Student: This site on a type II toxin-antitoxin system RelE/ParE family toxin from Pseudomonadota mixes greasy and acidic side chains along a helix, with strands alongside. How does a minibinder cover the nonpolar surface while accommodating the polar groups?

The target sequence is: MPSSIESALFRKLEILDAAQAESDLRIPPGNRFEHLEGNLKGWCSIRVNKQYRLIFQWVDGVALNTYLDPHRY

The starting 76-residue binder is: SALKEKAIELFVNYFAKRFPEIPVEEIRRTAEELFNEYERENGASPTDESGYLFMLAQGARRVKRKLKKIAAALAQ

A model of the two together, with the target as the first chain:
């Protein structure tokens, strides 16, 4: 049974909902949590799979403006 | 449409496990309403993978928010 993109997406969204601090987002390390640079300065990301990441703004313990963003890892 | 029906069934299966106190029929109705709203806001359902996945991500958060309110009200 292959791991679907939908299943991976729901798991990562759950991580964003449950997290209370940025340190929570670094676990598991497969999240590849980062603060983005350049035109996305002020945004953060976590990996969904080889082709997608979630990008969001982390404000007072909450992920705001969450988007699915194409990205090759 | 097949993608819409697939998305609705995916939401029902996922959220029924997370909110066992909410009737499955209410979860389904909530998901259906969300996808109808999405179609109105965007003029159509997505036809490519990126648009479909964007719809799922946005929909999951909106549906979850509504179901959390319902569950909280039932717990009172």
């Amino acid at each position: 049974m292959p791991s679907s993109i939908e299943s991976a997406l729901f798991r990562k969204l759950e991580i964003l909902d449950a997290a209370q601090a940025e340190s929570d987002l670094r676990i598991p390390p497969g999240n590849r949590f980062e603060h983005l640079e350049g035109n996305l300065k002020g945004w953060c990301s976590i990996r969904v799979n080889k082709q997608y990441r979630l990008i969001f703004q982390w404000v007072d313990g909450v992920a705001l403006n969450t988007y699915l963003d194409p990205h090759r890892y | 449409s097949a993608l819409k029906e697939k998305a609705i069934e995916l939401f029902v299966n996922y959220f029924a496990k997370r909110f066992p106190e909410i009737p499955v029929e209410e979860i389904r109705r909530t998901a259906e309403e969300l996808f109808n709203e999405y179609e109105r806001e965007n003029g159509a359902s997505p036809t490519d993978e990126s648009g479909y996945l964007f719809m799922l991500a946005q929909g999951a958060r909106r549906v979850k928010r509504k179901l959390k309110k319902i569950a909280a009200a039932l717990a009172q």

Tutor: We can compare candidates, each against the best design so far, called the reference. All structures and binding outcomes here are computed, not measured. Initially, binder helix 1 lies against target E6, F10 and E14, while helix 3 runs along that same target helix and reaches the strand residues Y52 and L68.

Student: What does Y14W+E49F do to the binder?

Tutor: It makes binding less likely, by the model. In the reference, Y14 on helix 1 rests against target F10 and hydrogen-bonds to E14, while E49 on helix 3 grazes target Q51 and Y52. The candidate cannot be placed reliably, so its contacts are unknown, and this pair alone cannot apportion blame.

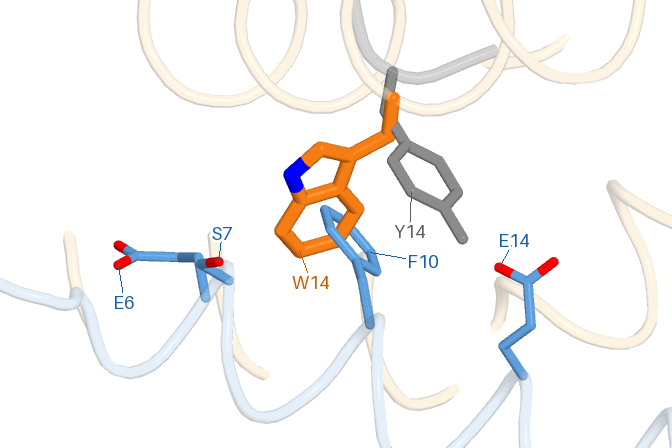
Y14W overlaid on the earlier design's pose, with the old side chain gray, the new one orange and target E6, S7, F10 and E14 blue. Here and below, any dashes link polar atoms that lie close in one sampled model; some don't hold up in repeat predictions, and the text doesn't count them.

Student: What about E49M?

Tutor: That candidate is far less likely to bind, by the model. Methionine removes a negative charge at the rim of the interface, beside target Q51 and Y52. No dependable pose emerges, and the glutamate's faint contacts don't explain so large a drop.

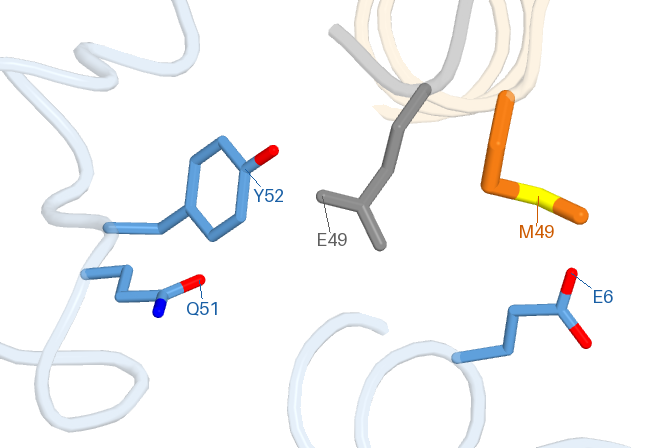
E49M beside target E6, Q51 and Y52.

Student: And E49F alone?

Tutor: The model rates it less likely to bind, again with no trustworthy placement. Both nonpolar replacements for glutamate fare poorly in this reference, perhaps because the rim offers them little burial.

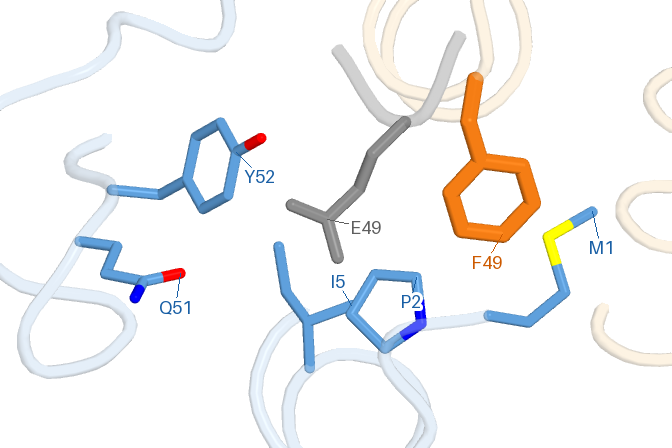
E49F with target M1, P2, I5, Q51 and Y52.

Student: How does L53V fare?

Tutor: Binding becomes far less likely in the prediction. L53, on binder helix 3, fits against target I5, Y52 and L68, bridging helix and strands. Valine is shorter and less comfortable in a helix, so it may fail to span that patch, though the pose is too uncertain to tell.

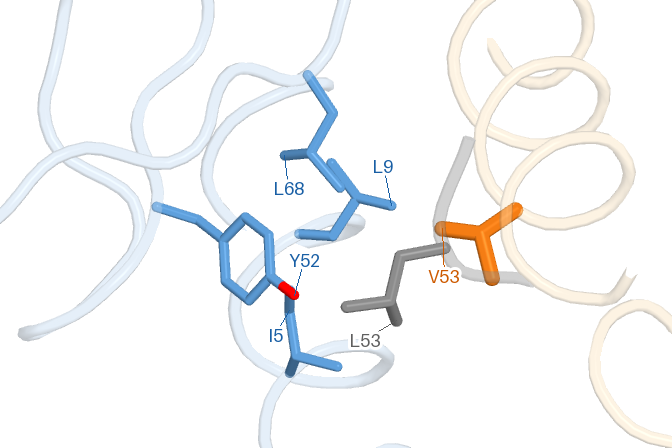
L53V among target I5, L9, Y52 and L68.

Student: What happens with Y14W by itself?

Tutor: By the model, it is far less likely to bind. There is no reliable pose, but the bulkier indole plausibly cannot reproduce tyrosine's fit against target F10 together with its hydrogen bond to E14. Why the earlier pairing with E49F suffers less is unexplained.

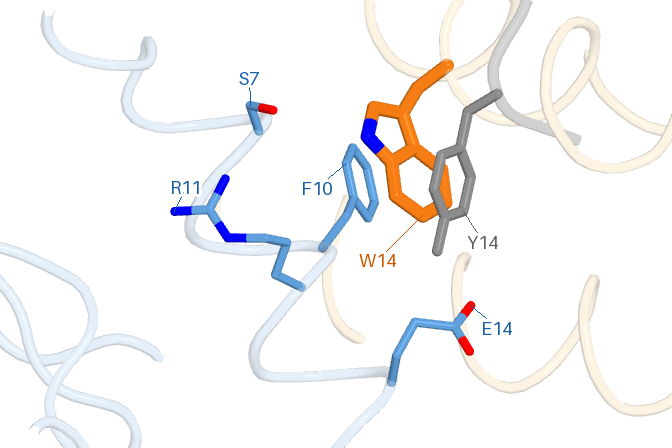
Y14W near target S7, F10, R11 and E14.

Student: What comes of F54V+K64H?

Tutor: The predicted chance of binding stays about the same, so the reference stands. Both positions are on helix 3. Valine, like phenylalanine, only brushes target L68. Histidine remains against target D17 and trades lysine's salt bridge for a hydrogen bond, which may be an adequate substitute.

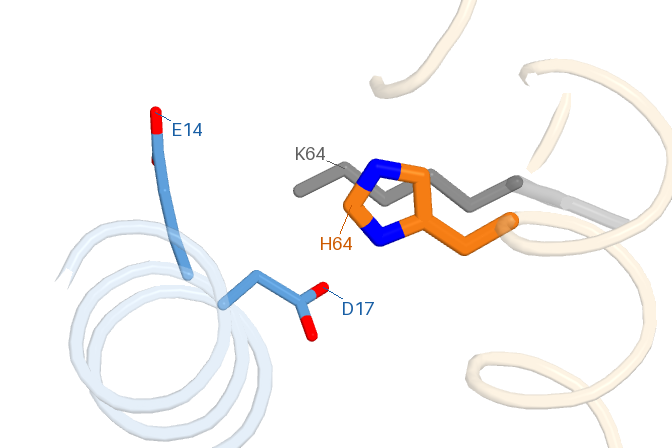
K64H with target E14 and D17.

Student: And S50Y?

Tutor: This candidate is far more likely to bind, by the model, and becomes the reference. Serine, early in helix 3, hardly reaches target Y52. Tyrosine lies against target Y52, L68 and P70 and hydrogen-bonds to the L68 backbone, so the gain probably comes from covering that nonpolar patch while satisfying a polar group. Elsewhere, binder R61 gains a hydrogen bond to target T66, and binder K64 loses its packing against target D17.

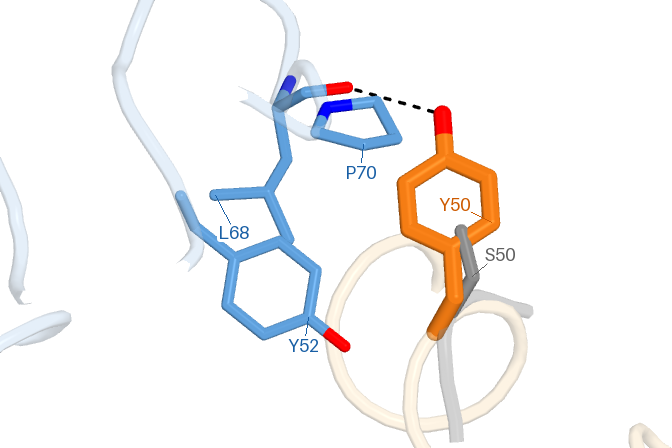
S50Y with target Y52, L68 and P70.

Student: How about F54I+K64D?

Tutor: The model finds it far less likely to bind. Binder F54 now leans on target Y67, whereas isoleucine only skims L68. Binder K64 forms salt bridges with target E14 and D17, whereas aspartate puts a negative charge near D17. Repulsion is a likely cause, but neither change is isolated.

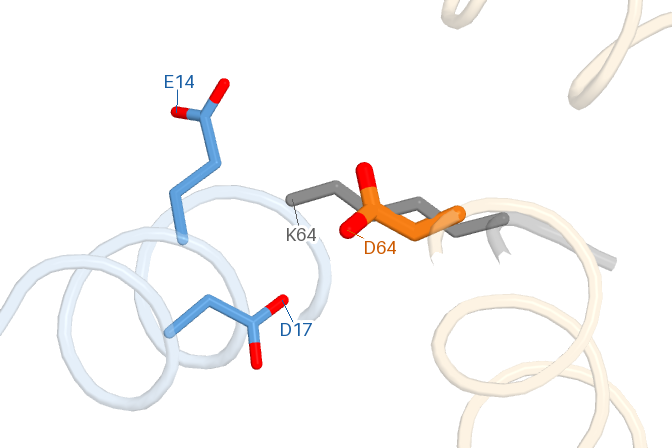
K64D beside target E14 and D17.

Student: What does A57F do?

Tutor: It leaves the design far less likely to bind, by the model. Alanine on helix 3 sits against target L9. Phenylalanine touches target L9, L13, L54, T66, Y67 and L68, but binder K6 loses its salt bridge to target E6, and binder R61 its hydrogen bond to target T66. The ring may wedge the surfaces out of register despite its added contacts.

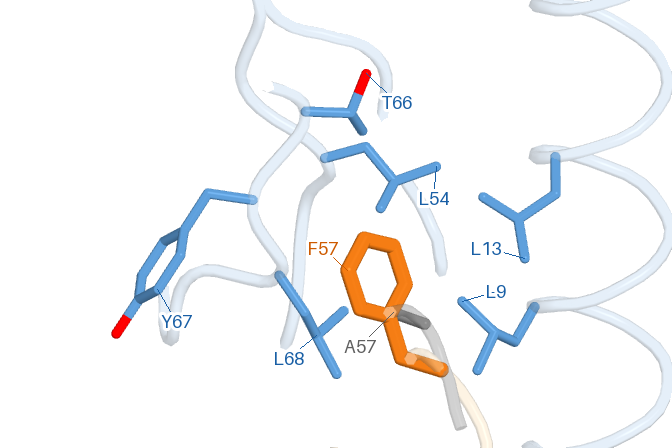
A57F among target L9, L13, L54, T66, Y67 and L68.

Student: And F54Q?

Tutor: Binding is more likely, by the model, and the change is carried forward. Glutamine keeps phenylalanine's contact with target Y67, adds packing against L68 and hydrogen-bonds to the L68 backbone. An amide can pair with a strand's backbone as a phenyl ring cannot, which may explain the gain. Binder Y50 also gains a hydrogen bond to target Y67, and binder Q58 one to the target T66 backbone.

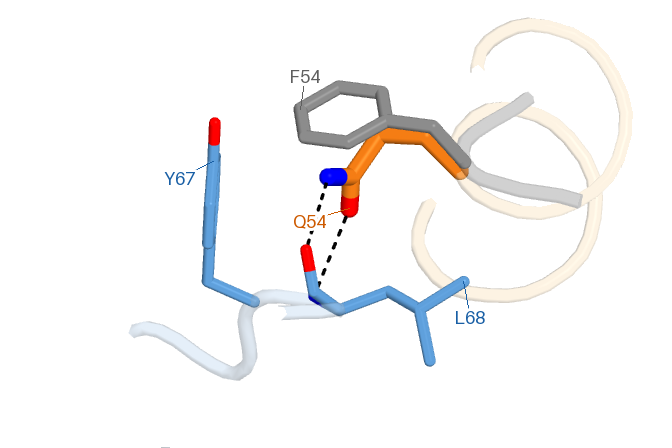
F54Q beside target Y67 and L68.

Student: Where does F11V+R61M land?

Tutor: It is predicted to be more likely to bind, and becomes the reference. On helix 1, valine still touches target F10. On helix 3, methionine keeps arginine's contact with target L13 and rests on T66, giving up the salt bridge to D17 and hydrogen bonds to T66 and the A63 backbone. Binder L56 gains packing against target E6 and F10, and binder K64 against target D17, while binder R18 loses its salt bridge to target E14. Closer packing may outweigh the polar losses, but neither change can take the credit alone.

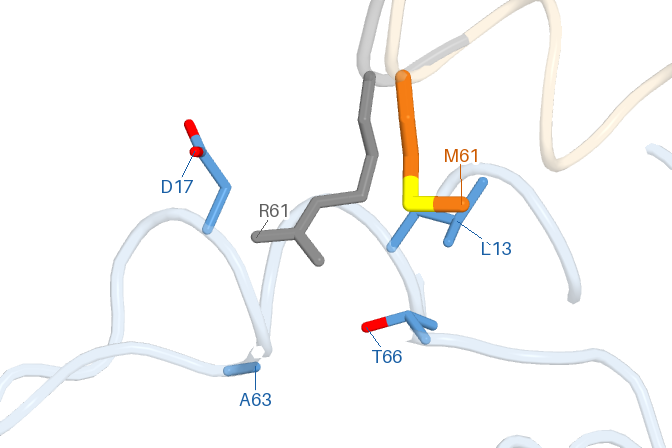
R61M with target L13, D17, A63 and T66.

Student: What about L10K?

Tutor: It is about as likely to bind as the reference, by the model, and isn't kept. Leucine on helix 1 touches target P2, E6 and F10. Lysine retains the latter two, presumably through the nonpolar stretch of its side chain, and forms no salt bridge.

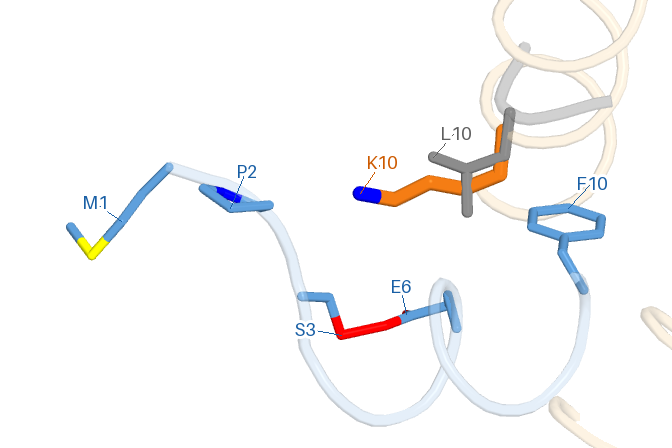
L10K near target M1, P2, S3, E6 and F10.

Student: How does L56W+Q58G compare?

Tutor: The prediction makes it far less likely to bind. Both changes lie on helix 3. Leucine contacts target E6, L9 and F10; tryptophan drops F10 and hydrogen-bonds to the E6 backbone. Glycine loses glutamine's bond to the target T66 backbone. Although some contacts appear elsewhere, binder L10 and V11 both come off target F10. Tryptophan may crowd helix 1, glycine may loosen helix 3, or both.

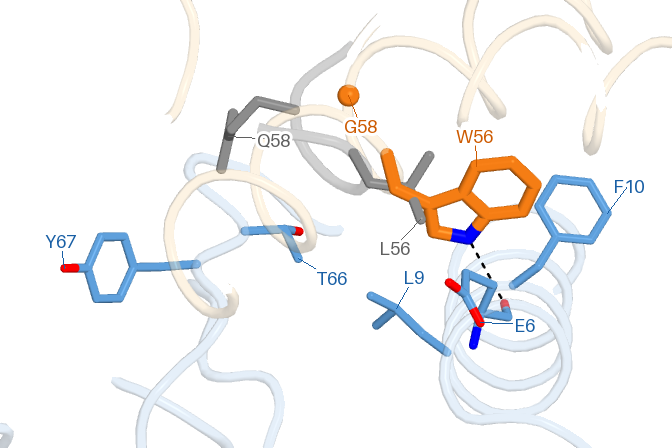
L56W+Q58G with target E6, L9, F10, T66 and Y67.

Student: And Y50F?

Tutor: The modelled likelihood of binding is essentially unchanged, and tyrosine stays. Phenylalanine still covers target Y52, L68 and P70, without the hydrogen bonds to Y67 and the L68 backbone. That suggests the ring supplies most of this position's benefit.

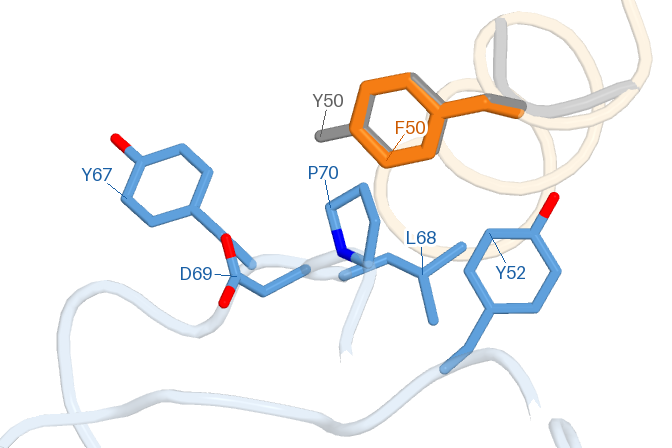
Y50F with target Y52, Y67, L68, D69 and P70.

Student: What does Q54W give?

Tutor: A candidate less likely to bind, by the model. Tryptophan spreads over target T66, Y67 and L68 but lacks glutamine's bond to the L68 backbone. The hydrogen bonds from binder Y50 to target Y67 and binder Q58 to target T66 also vanish. Extra surface apparently doesn't replace that polar network.

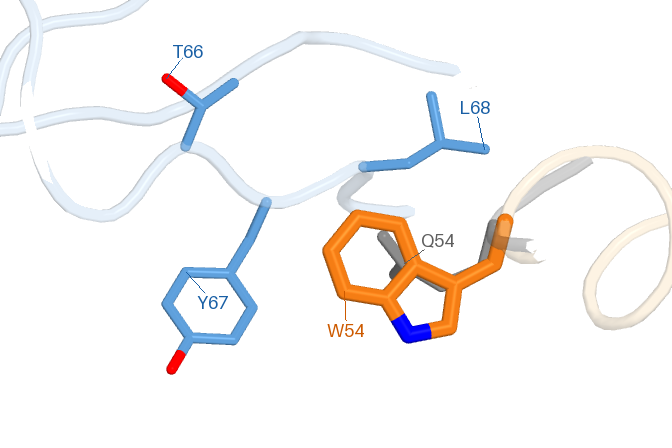
Q54W beside target T66, Y67 and L68.

Student: How about the binder change K68R?

Tutor: The model sees no real difference in the chance of binding, so lysine remains. Either side chain, late in helix 3, forms a salt bridge with target D17, consistent with their shared positive charge.

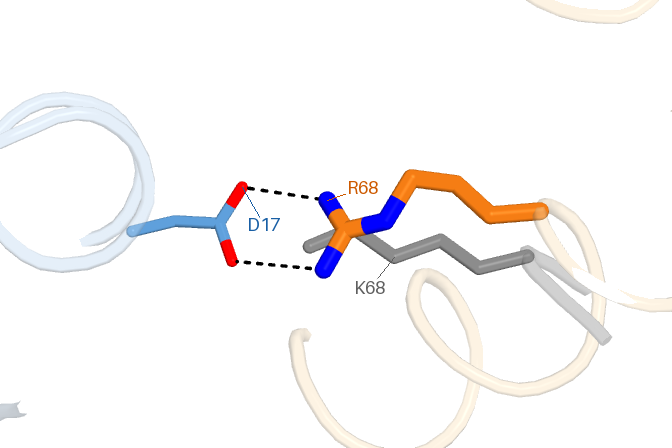
K68R with target D17.

Student: And E49T+K64M?

Tutor: Binding is about equally likely, by the model, and the reference holds. Threonine loses the hydrogen bond that E49 now makes to target Y52. Methionine exchanges lysine's salt bridges for packing against target L13, E14 and D17. Meanwhile, binder R18 and R65 form salt bridges with target E14 and D17, respectively, which may compensate.

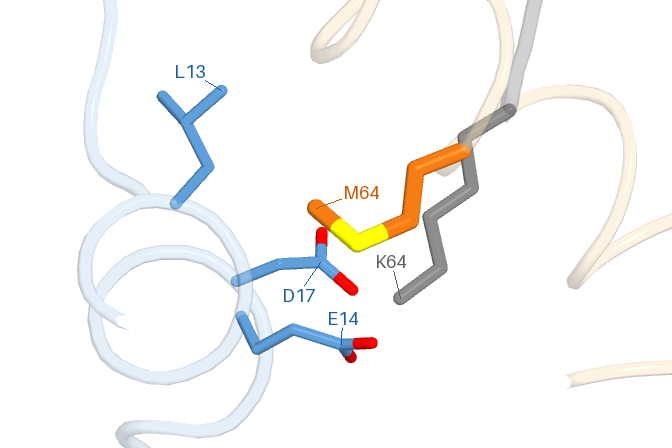
K64M near target L13, E14 and D17.

Student: What happens with V11S+Y50V?

Tutor: That pair is less likely to bind, by the model. Serine scarcely reaches target F10, which V11 covers. Valine at binder position 50 keeps target Y52 and P70 but loses L68 and tyrosine's hydrogen bonds. Binder Y14 also loses its hold on target E14. Reduced nonpolar coverage may be responsible, though each change's share is unknown.

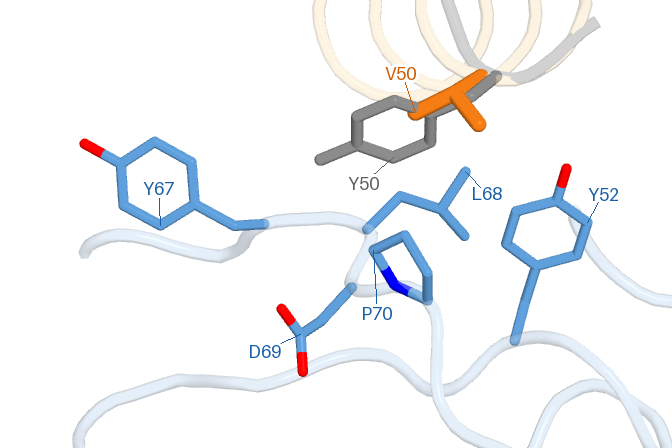
Y50V with target Y52, Y67, L68, D69 and P70.

Student: Which design comes out best overall?

Tutor: The one carrying F11V+S50Y+F54Q+R61M. By the model, it is far more likely to bind than the start, and its interface is predicted with confidence.

Its sequence is: SALKEKAIELVVNYFAKRFPEIPVEEIRRTAEELFNEYERENGASPTDEYGYLQMLAQGAMRVKRKLKKIAAALAQ

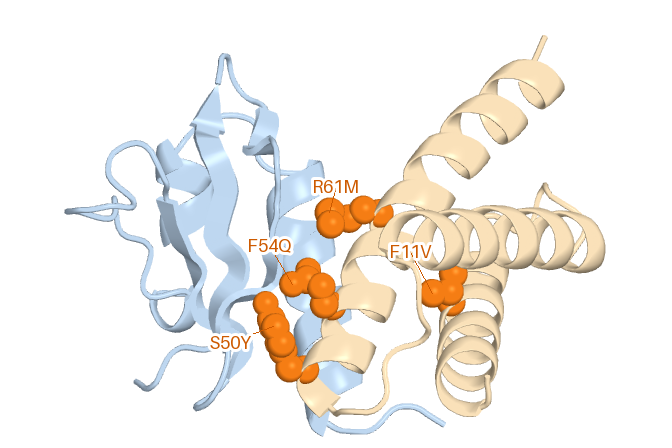
The whole final complex, with the target pale blue, the binder pale orange and side chains that differ from the start as orange spheres.

Student: So what does this target want from a binder?

Tutor: Along the target's strands, the predictions favor an aromatic ring at binder position 50, covering target Y52, L68 and P70, and glutamine at binder position 54 to meet the backbone. Against the target helix, they favor keeping binder Y14, L53 and a small A57, with V11 and M61 supported as a pair. Near target E14 and D17, the best design has lysines at 64 and 68, though arginine serves at 68, and histidine or methionine at 64 is tolerated in paired changes.

They disfavor tryptophan at binder positions 14 and 54, phenylalanine at 57, valine at 53 and, at least in the starting design, large nonpolar residues at 49. On the evidence of paired changes only, they also argue against an acid at 64, L56W+Q58G, and shrinking positions 11 and 50 together.